Researcher: The target is a DKNYY domain-containing protein from Elizabethkingia anophelis, and the binder is a 67-residue helical minibinder.

Target sequence: MMHQTFYFSDGSSADGTTQISSGYAKDKHQVYCYDHTGKVKILKGADPKTFVSCNNGKFAKDSRYIYYYFHQIKKADPKTWKLLDLEEGYSCDAKHAFRFKTCLKNTDIATLSIYEFTDKEGYTTKFLKDKNGLFDLDGTRITEDKLKKDYA

Starting binder: MEELIEALLRLAARARSAEALRVKRLVERDVRRIRERRRASKKQRRRDFYWLEGKYDYLEKLHAQEQ

Predicted starting complex, target first:
């Protein structure tokens, strides 16, 4: 069952739920997730005892998983996970890099960096790069030449 | 998608700080580009949706810091 809940400034509510961030709330049994429309769903599999926000927003973790909105970030290890860039949704753990919920396959974390391309209008798009090259926004490999053509 | 765009534009309209105003400009550009696409693949539409969700999350954070 889903419903809107009013939260006080300390994060508490009249129905016993506690707001964690702009995207999450919990009580002692469940974690709830909601979006900009106020739609609320139980975040299945989330452990309210260990659940915390990672960015005071829509990234969160518990002892087992990393979450973005309603989604688990597959393959992310909460023990080593960190957010790299909130605006473009880049994160990584000891083994993998991610954009929002998408895993970038075969990433070399030790050489990971952000590559910026600025188009003719002055707008910058950020891409992940490792020693083997660039990743497109969908997590697939892309050459620098094709990237500059596709995002010109 | 249109519901998210409308919510995001309303949130961006509340921008007052320099960083929030910068993000407002990016949101307006991104929405314009998305609306101007004549054909978009399923992959492109999903990518656009997650981009807008990310900016919504970021703007909410900025506004919370102002309160």
């Amino acid at each position: 069952m889903m419903h809107q809940t009013f939260y006080f400034s300390d994060g508490s509510s009249a129905d016993g739920t506690t707001q964690i961030s702009s995207g999450y709330a919990k009580d002692k049994h469940q974690v709830y997730c909601y979006d900009h429309t106020g739609k609320v769903k139980i975040l299945k599999g989330a452990d309210p005892k260990t659940f915390v926000s990672c960015n005071n927003g829509k990234f969160a973790k518990d002892s087992r998983y990393i979450y973005y909105y309603f989604h688990q970030i597959k393959k992310a290890d909460p023990k080593t996970w960190k957010l790299l860039d909130l605006e473009e949704g880049y994160s990584c753990d000891a083994k993998h890099a991610f954009r929002f919920k998408t895993c970038l396959k075969n990433t070399d974390i030790a050489t990971l960096s952000i590559y910026e391309f600025t188009d003719k209008e002055g707008y910058t798009t950020k891409f992940l790069k490792d020693k083997n090259g660039l990743f497109d926004l969908d997590g697939t490999r892309i050459t620098e030449d094709k990237l500059k053509k596709d995002y010109a | 998608m249109e519901e998210l765009i409308e919510a995001l534009l309303r949130l961006a309209a509340r921008a007052r700080s320099a960083e929030a105003l910068r993000v407002k400009r990016l949101v307006e550009r991104d929405v314009r580009r998305i609306r101007e696409r004549r054909r978009a693949s399923k992959k492109q539409r999903r990518r656009d949706f997650y981009w807008l969700e990310g900016k919504y999350d970021y703007l909410e954070k900025l506004h919370a810091q102002e309160q």

What surface does the binder cover?

Modeller: A patch of strands and loops that mixes aromatic and charged side chains. Every structure and binding outcome here comes from computation rather than experiment.

Researcher: Should I prioritize L26N, in the binder's second helix, when choosing what to make?

Modeller: Yes, predicted binding rises. The starting design has no reliable placement on the target, whereas N26 hydrogen-bonds to the backbone of target T124, in a strand. Leucine's side chain cannot make that bond, so the amide may help anchor the helix. This mutant becomes the parent.

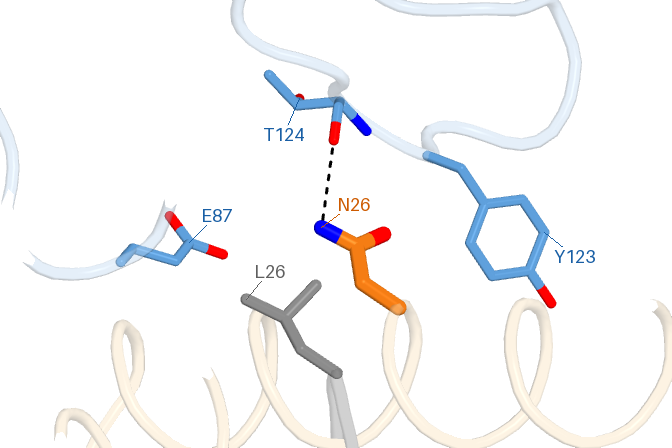
L26N near target E87, Y123 and T124, with the old side chain gray, the new one orange and target residues blue. The close-ups each come from a single predicted structure, whose polar contacts are dashed; the text goes by what most predictions agree on, which may be fewer bonds.

Researcher: Is Y50N, in the third helix, likely to strengthen binding?

Modeller: No, it probably weakens it. Y50 lies against target H71 and K101, hydrogen-bonds to K101, and makes a backbone hydrogen bond to target Y68. Asparagine hardly reaches them, suggesting that the large ring is needed to span this spot.

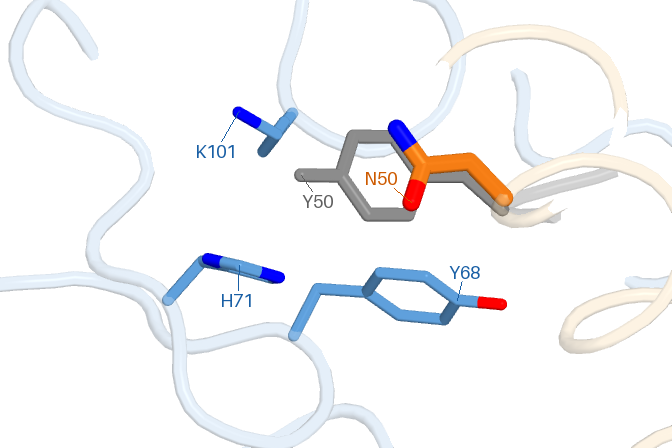
Y50N with target Y68, H71 and K101.

Researcher: How would you classify N26T: affinity-enhancing, affinity-reducing or neutral?

Modeller: Affinity-reducing, by prediction. The bond to the target's T124 backbone disappears, and threonine only grazes Y123 and T124. Polarity alone seems insufficient, perhaps because the hydroxyl has less reach than the amide.

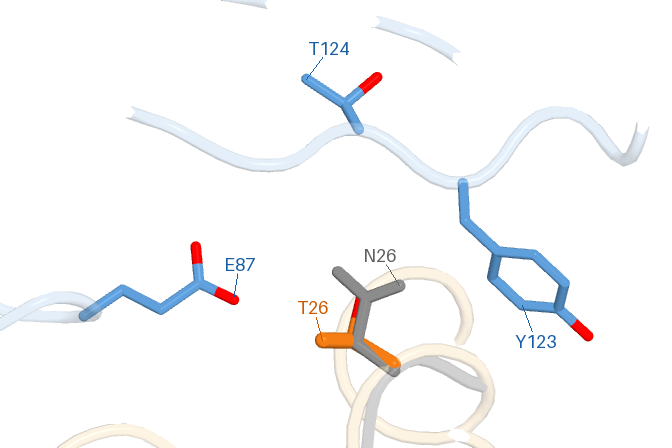
N26T with target E87, Y123 and T124.

Researcher: Is binding diminished by D57E, in the third helix?

Modeller: No, it is predicted to stay about level. Both acids hydrogen-bond to target N55 and the K58 backbone, and rest against target G57 and K58. The longer glutamate also reaches target L86, without evident benefit. The parent keeps D57.

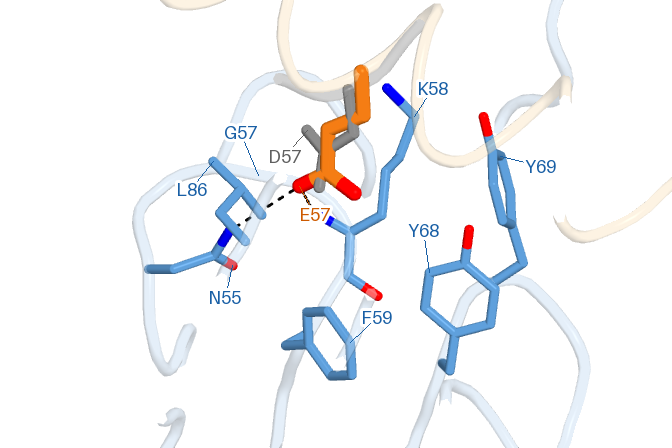
D57E among target N55, G57, K58 and L86.

Researcher: Would E53M, in the same helix, bind better or worse than the parent?

Modeller: Better, in the model. E53 packs against target Y69 and makes a backbone hydrogen bond to it. Methionine loses that bond but packs against both Y69 and target K58, plausibly because a flexible, nonpolar chain suits the ring and the lysine's hydrocarbon stem.

Binder F49 also gains packing with Y69, and Y50 with target Y68 and F100. Hydrogen bonds are lost from Y50 to Y68 and K101, and from binder R29 to target T125, so packing appears to outweigh them. The parent now carries N26 and M53.

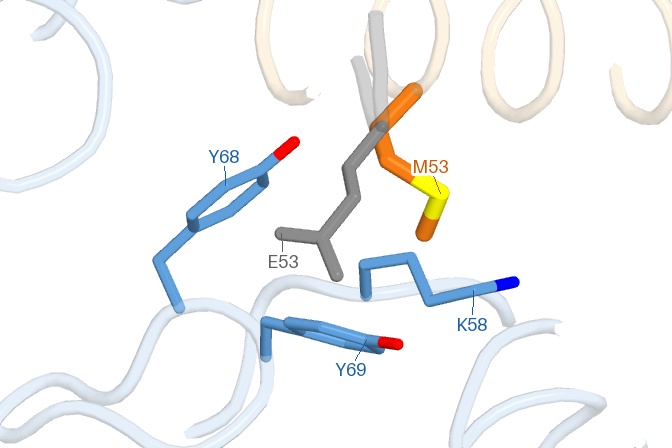
E53M with target K58, Y68 and Y69.

Researcher: Does E60R, further along that helix, deserve priority?

Modeller: Not particularly; computed binding is essentially unchanged. E60 hydrogen-bonds to target S22 and forms a salt bridge with target K58, while arginine merely brushes S22. Those interactions look dispensable, and E60 stays.

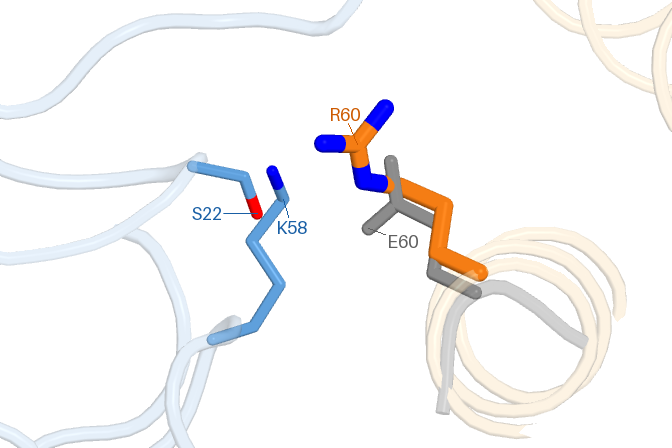
E60R with target S22 and K58.

Researcher: Is M53F likely to strengthen binding?

Modeller: No, it probably weakens it greatly. Phenylalanine packs against the same target residues, K58 and Y69, so the contacts don't explain the drop. A rigid ring may fit less well than methionine's adaptable chain.

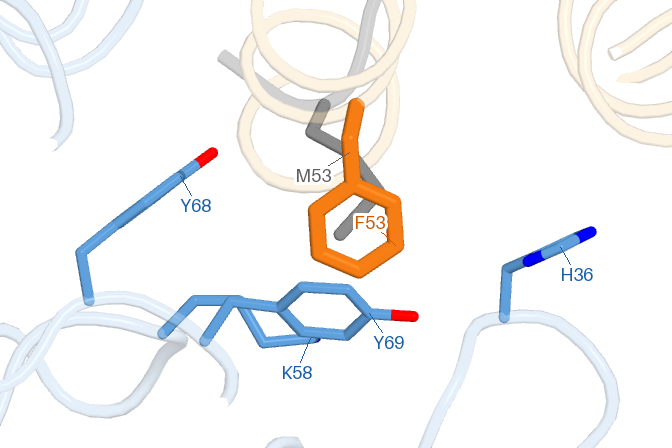
M53F with target H36, K58, Y68 and Y69.

Researcher: Which class does N26V fall into?

Modeller: Strongly affinity-reducing, as modelled. In this parent, N26 packs against target Y123 besides bonding to the T124 backbone. Valine scarcely meets either and has no polar group to offer. Like threonine, it also branches close to the backbone, which helices tend to disfavor.

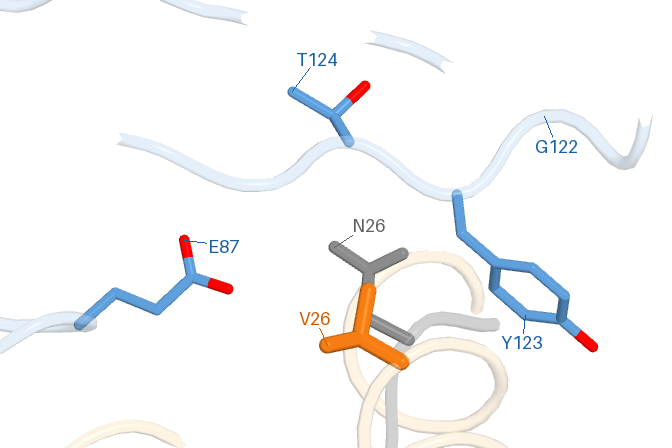
N26V with target E87, G122, Y123 and T124.

Researcher: Does G54S, in the third helix, diminish binding?

Modeller: Yes, sharply, according to the prediction. G54 makes only faint contact with target Y68, L86, E87 and F100. Serine hydrogen-bonds to the E87 backbone and packs against F100, and binder W51 gains a hydrogen bond to target E88, but binder D57 loses its packing with L86. Despite the added contacts, even a small side chain may keep the helix from seating properly.

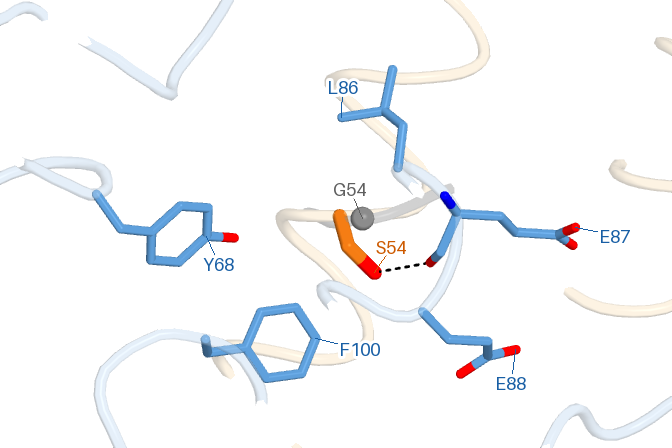
G54S among target Y68, L86, E87, E88 and F100.

Researcher: Would R22Y, in the second helix, bind better or worse than the parent?

Modeller: Much worse, by prediction. R22 forms a salt bridge with target E87, although it also lies near the positive target K126. With tyrosine, the binder has no dependable modelled position, suggesting that the charge pair helps locate it.

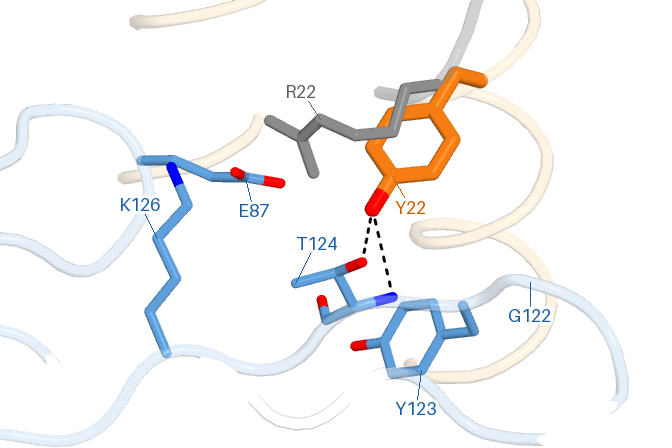
R22Y with target E87, T124 and K126.

Researcher: Should I put R32N, later in that helix, high on my list?

Modeller: There is no special reason to; expected binding is about the same. R32 just skims target E121, and asparagine makes no lasting contact. Binder W51 gains packing with target F100, to no clear effect. Position 32 seems peripheral, and the parent keeps arginine.

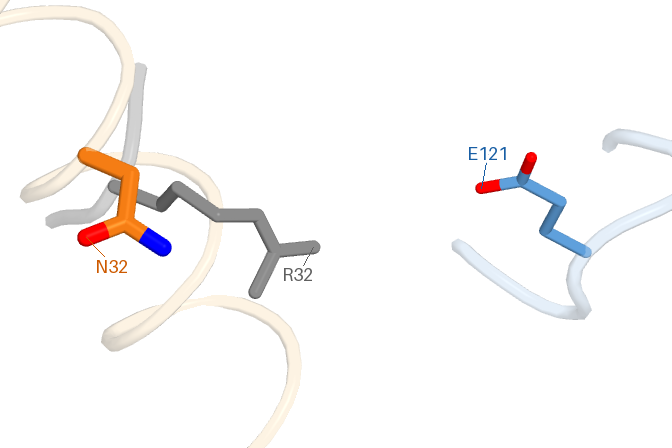
R32N with target E121.

Researcher: Is R25P, also in the second helix, likely to help binding?

Modeller: No, it probably hurts it badly. R25 has only marginal contact with target E121 and G122, yet the mutant cannot be placed with confidence. Proline lacks the backbone NH that a helix needs, so it may distort the stretch carrying binder R22 and N26.

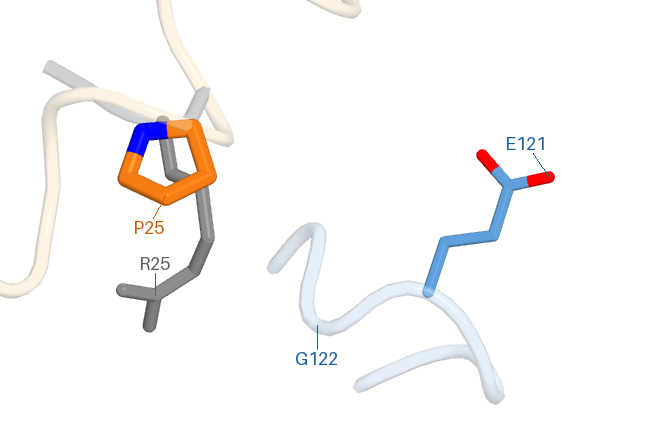
R25P laid onto the parent's pose, with target E121 and G122.

Researcher: Is R22H affinity-enhancing, affinity-reducing or neutral?

Modeller: Markedly affinity-reducing, in the calculation. Histidine trades the salt bridge with target E87 for a hydrogen bond to target T124. Elsewhere, binder W51 bonds to target E88, binder Y56 packs against target H36, binder D57 pairs with target K58, and binder E19 is no longer close to the like-charged E87. These changes apparently cannot replace arginine's reach and positive charge, which tyrosine also lacks.

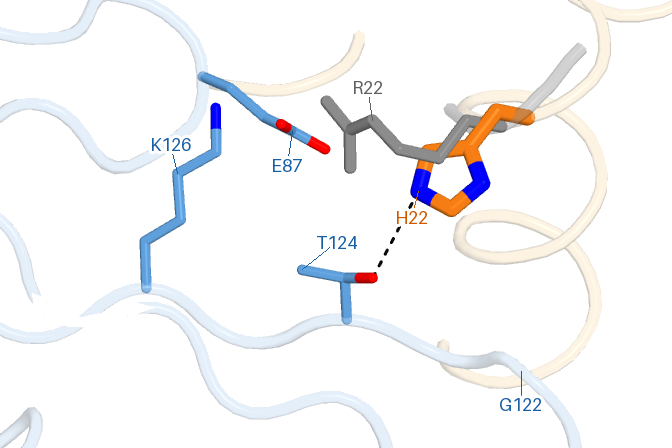
R22H with target E87, G122, T124 and K126.

Researcher: Is binding diminished in the Y50Q mutant?

Modeller: Yes, it is predicted to fall. In this parent, Y50 packs against target Y68, H71 and F100 and hydrogen-bonds to H71. Glutamine retains only F100, while binder L4 gains a backbone hydrogen bond to target H36. A longer amide still seems a poor substitute for the ring.

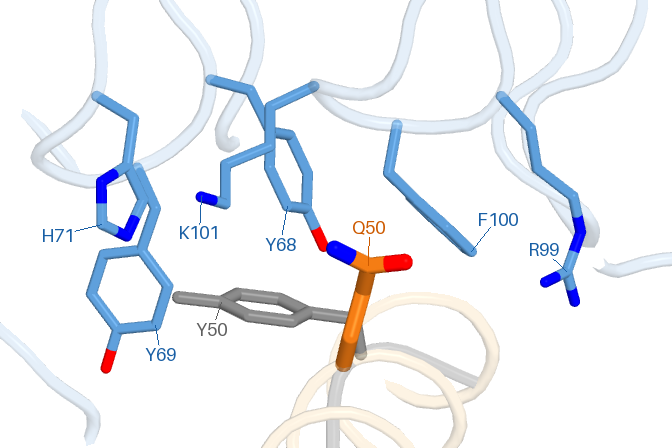
Y50Q with target Y68, H71, F100 and K101.

Researcher: Would W51S, in the third helix, bind better or worse than the parent?

Modeller: Better, by prediction. Tryptophan packs against target L137, whereas serine hydrogen-bonds to target R99. A small hydroxyl may suit that charged neighbor, or removing bulk may ease the fit; this mutant cannot separate the two. S51 joins N26 and M53 in the parent.

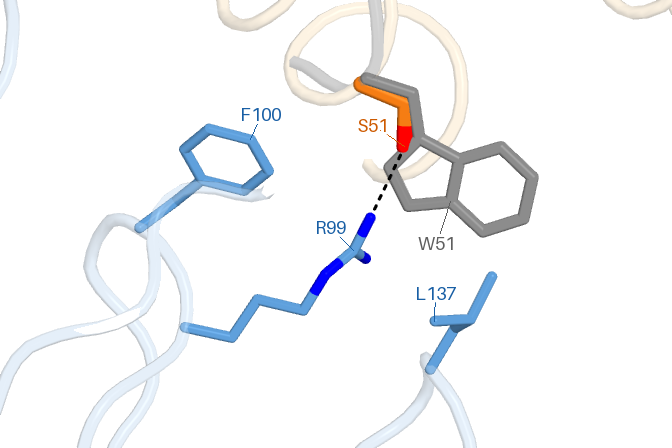
W51S with target R99, F100 and L137.

Researcher: Should I prioritize Y50D?

Modeller: No, predicted binding falls. Y50 now packs against target Y68, H71, F100 and K101, with a hydrogen bond to H71. Aspartate keeps only F100, and binder F49 loses its packing with target H36. As with both amides, the missing aromatic surface is the likely cause.

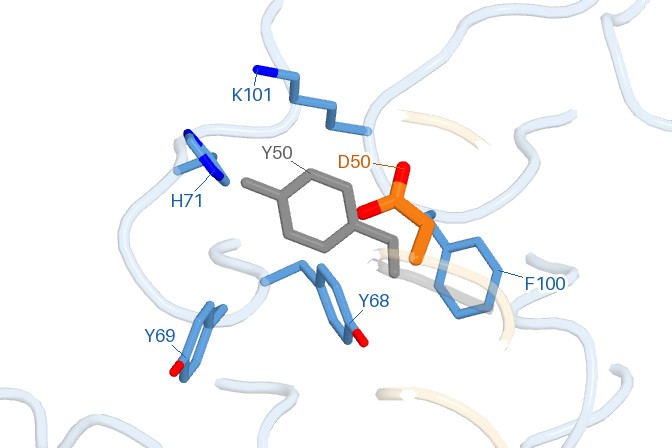
Y50D with target Y68, H71, F100 and K101.

Researcher: Which design is best overall?

Modeller: The one combining L26N, E53M and W51S. It is predicted to bind far better than the start, with a confidently modelled interface.

Final binder: MEELIEALLRLAARARSAEALRVKRNVERDVRRIRERRRASKKQRRRDFYSLMGKYDYLEKLHAQEQ

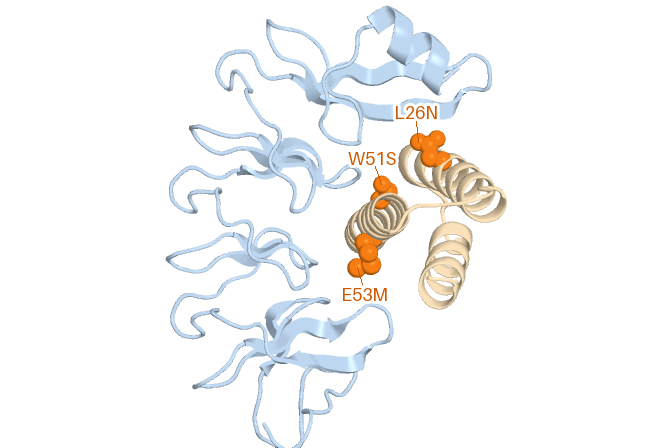
The final complex, with the target pale blue, the binder pale orange and side chains that differ from the start as orange spheres.

Researcher: What does this target want from a binder?

Modeller: On the binder's second helix, the predictions favor arginine at 22 to pair with target E87, and asparagine at 26 to bond to the target's T124 backbone. On the third, they favor tyrosine at 50 among target Y68, H71, F100 and K101, a small polar serine at 51 beside target R99, flexible methionine at 53 against target K58 and Y69, and glycine at 54.

Binder F49 and Y58 add packing, and binder K55 pairs with target E87 and E88, though these positions are untested. Binder positions 32, 57 and 60 tolerate the substitutions tried.

The predictions argue against tyrosine or histidine at 22, proline at 25, threonine or valine at 26, an amide or aspartate at 50, phenylalanine at 53 and serine at 54, even where such a change adds contacts.